Client: How can a nanobody grip a surface that mixes acidic side chains with small residues and exposed backbone? The target is the bacterial lysine N-acyltransferase MbtK.

Target sequence: MMEISFRPVEHRDFPLLLAWLARPHVREWWDNGDDTLEKVAAHYGSPSAARFIALQGEGRPIGYIQYYRADADEVGVDMFLGEPELVGRGVGTATLRAFLGLVAQREHPRTVIVDPDPRNGRAIRCYTKVGFQPVATITNDDGHPALIMRLDLRTPTPDKEGTT

Starting nanobody: QVKLEESGGGLVQAGGSLRLSCAASGRTFSIRAMGWFRQTPGKERELVAAINLADGSTHYADSVKGRFTISRDNAKSTVYLQMNSLKPEDTAVYYCAADVRRRWWSYWGPGTQVTVSS

Here is the predicted structure of the unmutated complex.
Amino acid sequence: MMEISFRPVEHRDFPLLLAWLARPHVREWWDNGDDTLEKVAAHYGSPSAARFIALQGEGRPIGYIQYYRADADEVGVDMFLGEPELVGRGVGTATLRAFLGLVAQREHPRTVIVDPDPRNGRAIRCYTKVGFQPVATITNDDGHPALIMRLDLRTPTPDKEGTT
Amino acid sequence: QVKLEESGGGLVQAGGSLRLSCAASGRTFSIRAMGWFRQTPGKERELVAAINLADGSTHYADSVKGRFTISRDNAKSTVYLQMNSLKPEDTAVYYCAADVRRRWWSYWGPGTQVTVSS
Repeated sequence: MMEISFRPVEHRDFPLLLAWLARPHVREWWDNGDDTLEKVAAHYGSPSAARFIALQGEGRPIGYIQYYRADADEVGVDMFLGEPELVGRGVGTATLRAFLGLVAQREHPRTVIVDPDPRNGRAIRCYTKVGFQPVATITNDDGHPALIMRLDLRTPTPDKEGTT
Repeated sequence: QVKLEESGGGLVQAGGSLRLSCAASGRTFSIRAMGWFRQTPGKERELVAAINLADGSTHYADSVKGRFTISRDNAKSTVYLQMNSLKPEDTAVYYCAADVRRRWWSYWGPGTQVTVSS
């Protein structure tokens, strides 16, 4: 797998994000109605999360990934791959593993969570391979279900990671 | 539920100042950031300023940077927008918005009119 790196989202990235957000594979699970540059700027320029462009190899943009501090010891992560040919090829797993290293270094959380739609089997399989475990299903403020999956970073890496 | 209510709008001459307030009520513990948007007729709402309620970090639109300041009073669940050096181009309805966990700008106030006369 080519090396995965990250750079912070900047204003110049909003046209790229707009193009990615219009694609069917992204819209299936990441549809906030962001269909103009103004809406993209409002959502992806917000300080509510730390926001990154994921890069592969010599700087090819491949997706979007963010973290936010859910509480003092817990960070939430959310992501999508922007290029459809990368979906289902282990790129999401590799991207998330690399990003967890960045999160650990910057935030030192005890735990990390992700919250895919319970129907999103591809995302759930990706998170399971990384080592996330389901802990609860909740109802979001908009009425939609989310499966909370958690990864405990403060636990030394026991042999359980060999089962992902 | 979160409810948002703006105050402080009105008519002001160019070069003047206004201070907007937005009070949040209800389940305010779920709010991660609050912000101000503005909208002129026929255009989409644009983000003017936003503040992270945990660490105080801020974001400003380029058109208002240096003139507008967002601030917070977490004890009152209130954010403020100090608008200085106002221009006729700042005329708009200003909306307060709250960003909760997975809901980007999920809650909105009814808006307050700001009119800057030349």

Consultant: Polar groups shed water when buried, so they need replacement partners and a close fit. Every structure and binding effect here comes from computation, not experiment. Numbering runs sequentially along each chain.

Client: The binder's Ala50 in CDR2 rests on target Pro47, and its Arg101 in CDR3 pairs with target Asp115. Does p.Ala50Val with p.Arg101Met improve binding?

Consultant: No, predicted binding is far worse, with no reliable pose. Crowding by valine or the lost charge could be responsible.

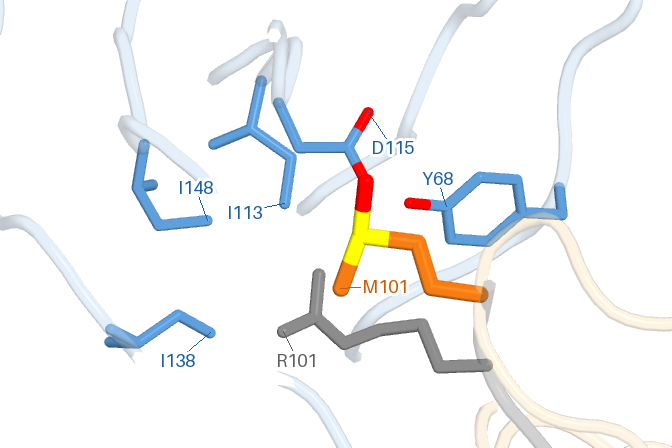
The p.Arg101Met edit near target Tyr68 and Asp115, with the old side chain gray, the new one orange and target residues blue. Each close-up shows one of several predicted models, with close polar atoms joined by dashes; the text follows the consensus of the predictions, so the two can differ.

Client: Ser57 in CDR2 grazes target Pro47. With p.Ser57Asp, would the binder hold more firmly?

Consultant: No, about as firmly in the model. Aspartate also only grazes Pro47, which may explain it. The starting design remains the template, our best so far.

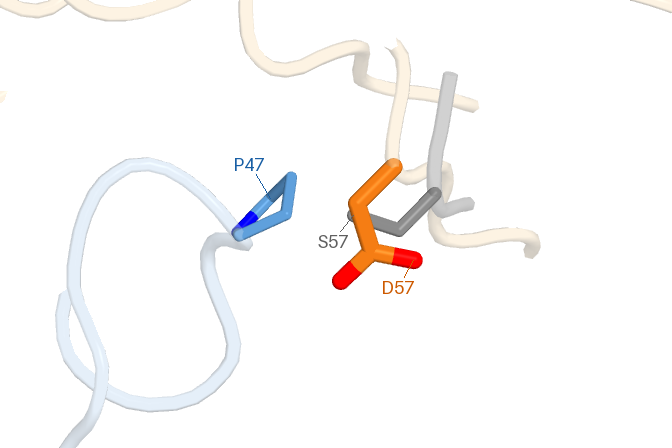
The p.Ser57Asp edit beside target Pro47.

Client: Arg103 in CDR3 has no steady target contact. Would skipping p.Arg103Pro mean missing a better binder?

Consultant: Yes, it is predicted to bind better and becomes the template. Proline packs against target Asp141 and Asp142, while binder Arg102 gains a salt bridge to target Asp78. The rigid ring may steady the loop against this acidic patch.

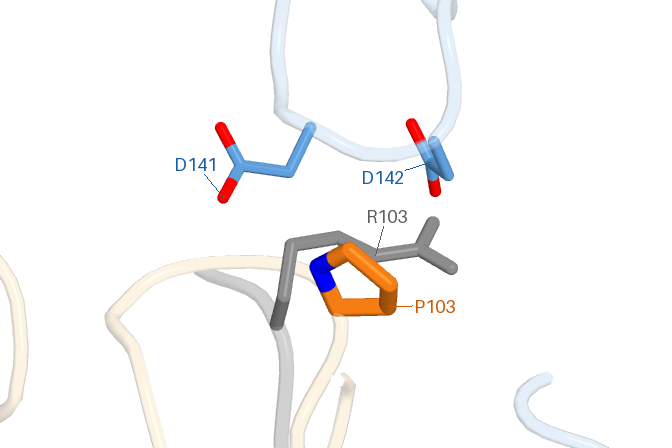
The p.Arg103Pro edit beside target Asp141 and Asp142.

Client: Besides those contacts, binder Arg102 pairs with target Asp115, touches Asn140 and bonds backbone to backbone with Asp141. How does p.Arg102Ser with p.Pro103Met compare?

Consultant: Predicted binding is far weaker, and no dependable pose emerges. Losing the positive charge, the loop's stiffness or both could explain it.

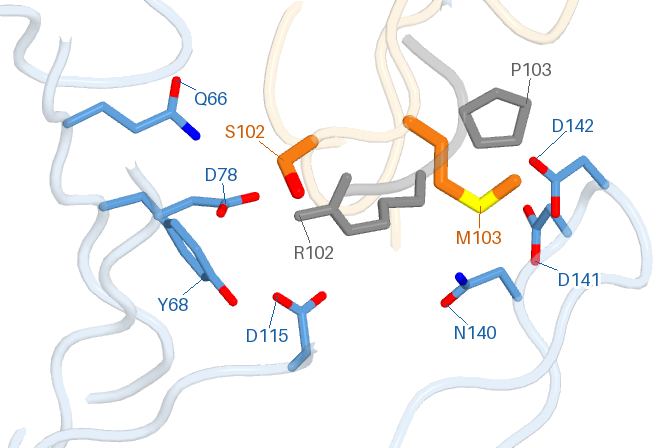
The p.Arg102Ser and p.Pro103Met variant laid onto the earlier pose, near target Asp78, Asp115 and Asp141.

Client: Arg32 in CDR1 lies against target Tyr68, and Asp99 in CDR3 hydrogen-bonds to target Ser46 and Ser48. Does p.Arg32Met with p.Asp99Glu improve binding?

Consultant: Yes, by prediction, and both enter the template. Methionine keeps the tyrosine contact and glutamate keeps the hydrogen bonds. Binder Pro103 gains target Ser48 and Ala49, while binder Arg102 trades target Asp78 and Asp115 for Asp142. Nonpolar packing or longer acidic reach might help, but neither edit is isolated.

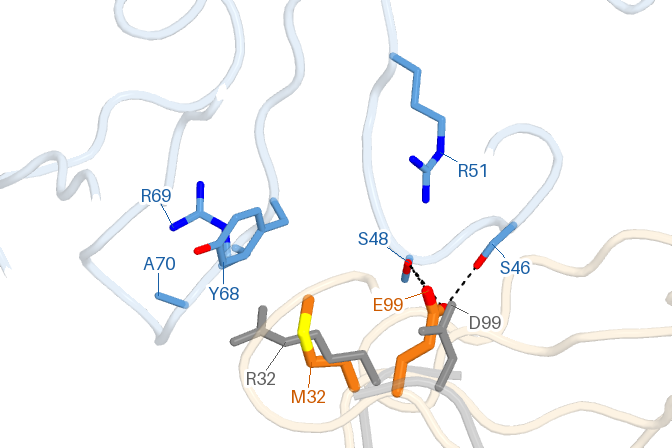
The p.Arg32Met and p.Asp99Glu edits near target Ser46, Ser48 and Tyr68.

Client: Binder Arg101 now just brushes target Tyr68. Would p.Arg101Ile give a firmer hold?

Consultant: No, the modelled hold is weaker. Isoleucine also brushes Tyr68, and binder Arg102 returns from target Asp142 to Asp78 and Asp115. These contacts don't explain the decline.

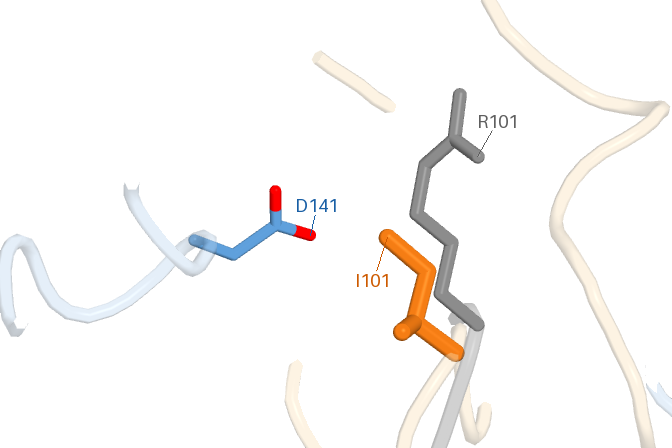
The p.Arg101Ile edit near target Asp141.

Client: Binder Met32 leans on target Tyr68. If I drop p.Met32Ser, do I miss a better binder?

Consultant: No, predicted binding falls sharply. Serine makes no lasting contact, and binder His59 loses its packing against target Gly45. Position 32 probably needs length to reach the tyrosine, which arginine and methionine both have.

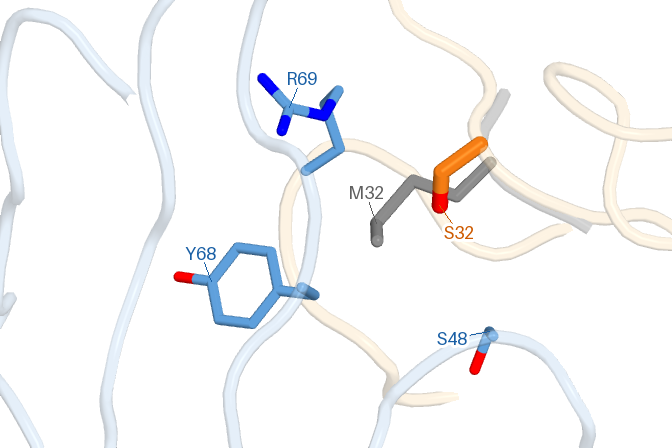
The p.Met32Ser edit near target Ser48 and Tyr68.

Client: Asn52 in CDR2 hydrogen-bonds to the backbone of target Pro47, and binder Glu99 to target Ser46 and Ser48. Describe the variant with p.Asn52Lys and p.Glu99Gln.

Consultant: It is expected to bind far more weakly and cannot be placed with confidence. Lysine may overshoot the backbone, and neutral glutamine may hold the hydroxyls less well, but their effects are inseparable here.

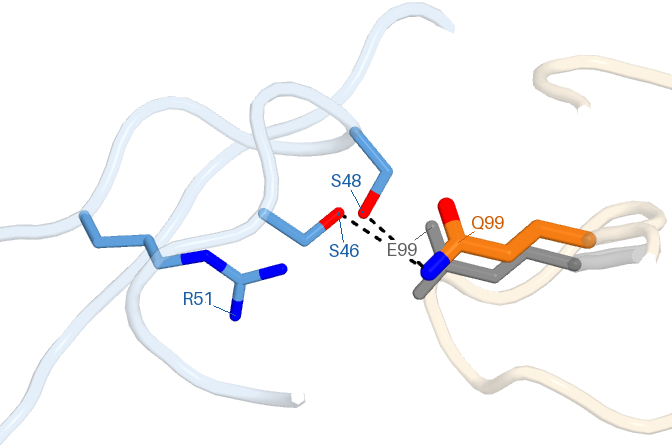
The p.Glu99Gln edit near target Ser46, Ser48 and Arg51.

Client: Ala54 in CDR2 has no regular partner on the target. Does p.Ala54Leu improve binding?

Consultant: No, the prediction is roughly neutral, so alanine stays. Leucine reaches target Arg69, but that contact may be too exposed to matter.

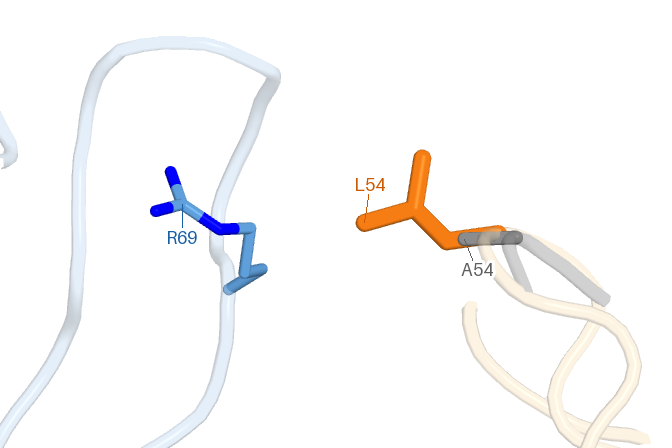
The p.Ala54Leu edit beside target Arg69.

Client: Binder Ala50 still sits on target Pro47. Would p.Ala50Asn make the grip firmer?

Consultant: No, the computed grip is far weaker, without a trustworthy pose. Space against the proline is probably tight, which would also fit the earlier valine variant.

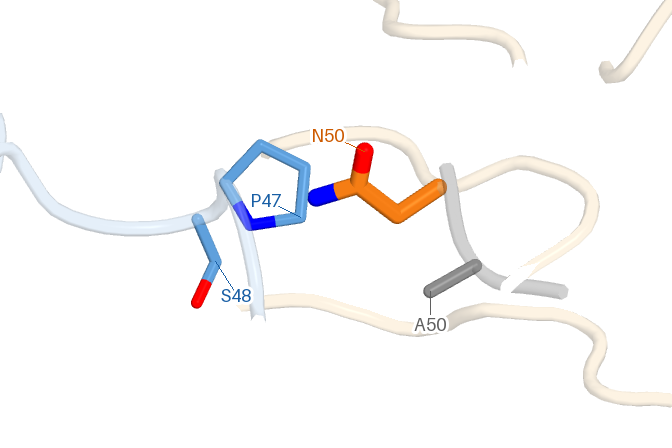
The p.Ala50Asn edit near target Pro47 and Ser48.

Client: Ala33 in CDR1 nestles against target Ser48. Would leaving out p.Ala33Ser cost me a better binder?

Consultant: No, predicted binding declines steeply. Serine only skims target Ser46 and Ser48. Its hydroxyl may disturb a close fit without earning a hydrogen bond.

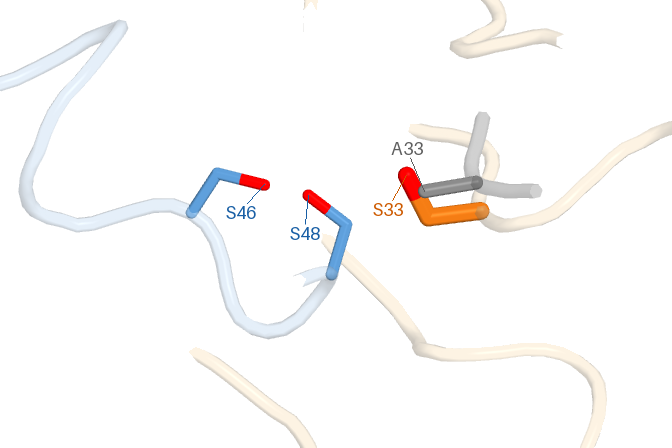
The p.Ala33Ser edit beside target Ser46 and Ser48.

Client: Binder Ala33 and Glu99 both meet that serine-bearing target loop. How does p.Ala33Asn with p.Glu99Arg compare with the template?

Consultant: Modelled binding is far weaker, and the placement is uncertain. Both edits add bulk, and the arginine might be repelled by nearby target Arg51. Either could be responsible.

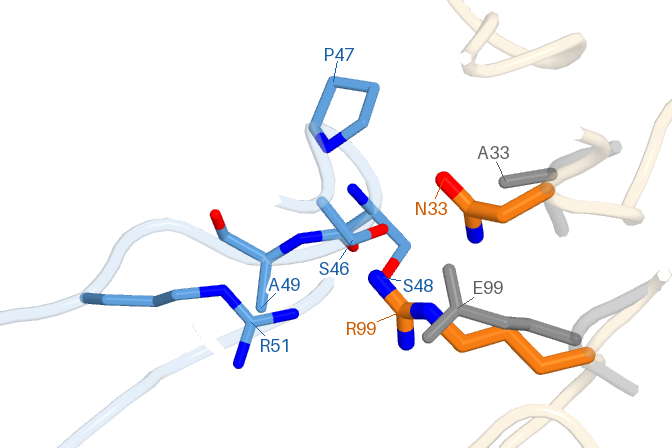
The p.Ala33Asn and p.Glu99Arg variant laid onto the earlier pose, near target Ser46, Ser48 and Arg51.

Client: His59 in CDR2 touches target Gly45 and Pro47, hydrogen-bonding to the glycine's backbone. Does p.His59Arg improve binding?

Consultant: No, predicted binding is about level, so histidine stays. Some packing is lost, but arginine preserves the backbone bond and the Pro47 contact, which may be what counts.

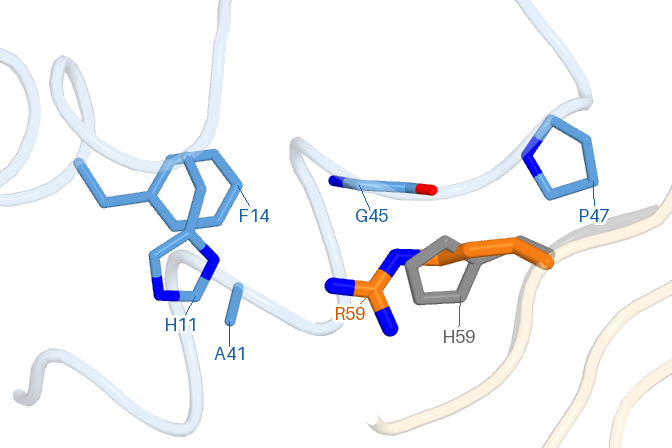
The p.His59Arg edit near target Gly45 and Pro47.

Client: Binder Glu99 bonds to target Ser46 and Ser48. Would p.Glu99Ile alone give a firmer hold?

Consultant: No, the expected hold is far weaker, and no convincing complex forms. Isoleucine's side chain cannot accept hydrogen bonds. Together with the glutamine and arginine variants, this suggests the serines favor a carboxylate.

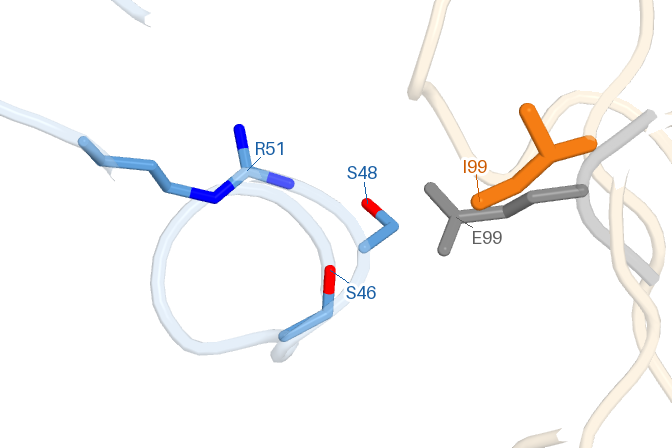
The p.Glu99Ile edit near target Ser46, Ser48 and Arg51.

Client: Trp104 in CDR3 packs against target Trp30, Asn32 and His43. Would omitting p.Trp104Gly mean missing a better binder?

Consultant: Yes, predicted binding improves, and this becomes the template. Glycine has no steady contact, but binder Arg101 gains packing and a hydrogen bond with target Tyr68, and binder Met32 reaches target Ser48. Binder Arg102 loses its bridge to target Asp142, and binder Pro103 leaves target Ser48 and Ala49. Less bulk and a freer backbone may let CDR3 settle better.

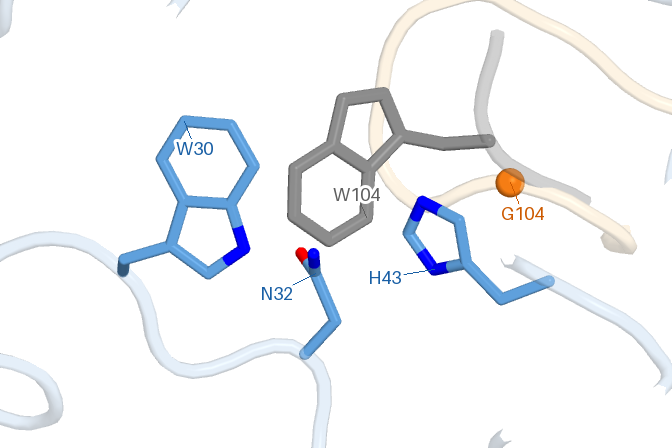
The p.Trp104Gly edit near target Trp30, Asn32 and His43.

Client: Binder Arg101 now engages target Tyr68 and forms salt bridges with Asp78 and Asp115. Describe how the p.Arg101Tyr variant binds.

Consultant: About like the template, by prediction, so arginine stays. Tyrosine only grazes target Tyr68 and Asp141, but binder Arg102 and Pro103 now pack against Tyr68, perhaps compensating for the lost bridges.

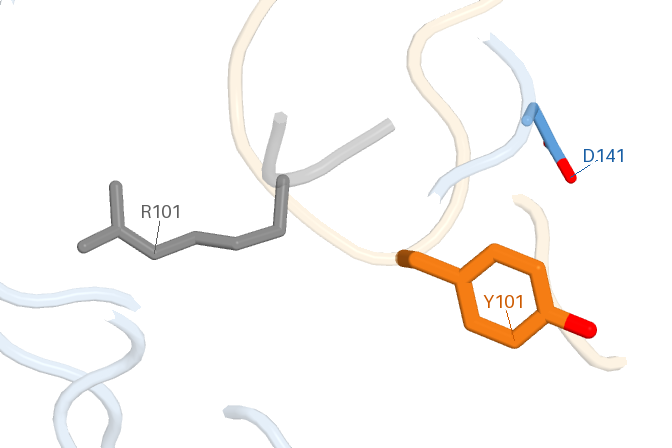
The p.Arg101Tyr edit near target Asp141, with the old binder laid onto the new pose.

Client: Which design is best overall?

Consultant: The one carrying p.Arg32Met, p.Asp99Glu, p.Arg103Pro and p.Trp104Gly. It is predicted to bind far better than the start, with a confidently modelled interface.

Final nanobody: QVKLEESGGGLVQAGGSLRLSCAASGRTFSIMAMGWFRQTPGKERELVAAINLADGSTHYADSVKGRFTISRDNAKSTVYLQMNSLKPEDTAVYYCAAEVRRPGWSYWGPGTQVTVSS

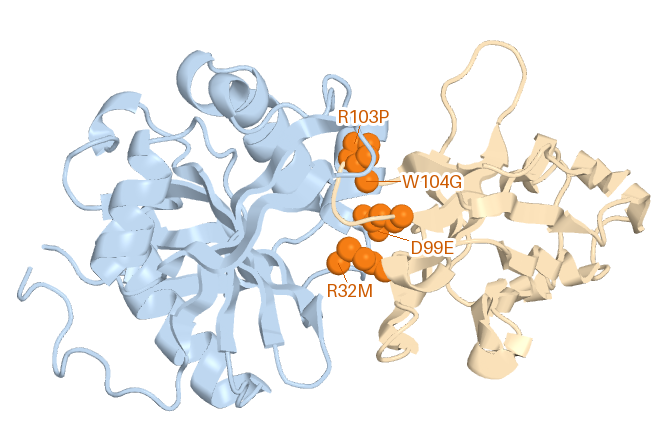
The final complex, with the target pale blue, the binder pale orange and side chains that differ from the start as orange spheres.

Client: What does this target want from a binder?

Consultant: Along target Gly45 to Ser48, the predictions favor small alanines at binder positions 33 and 50, a carboxylate at 99, and hydrogen-bond donors like Asn52 and His59. Position 32 needs a side chain long enough to reach target Tyr68. Binder Phe37, Leu47 and Trp105 cover target Ala42, though no variant tests them.

Facing the target's aspartates, the favored CDR3 has positive Arg102, rigid Pro103 and tiny Gly104, although Arg102 is never edited alone. Position 101 accepts arginine or tyrosine in that loop. The predictions argue against enlarging either alanine, shortening 32 to serine, removing the acid at 99, placing isoleucine at 101, or giving up Arg102 and Pro103 together.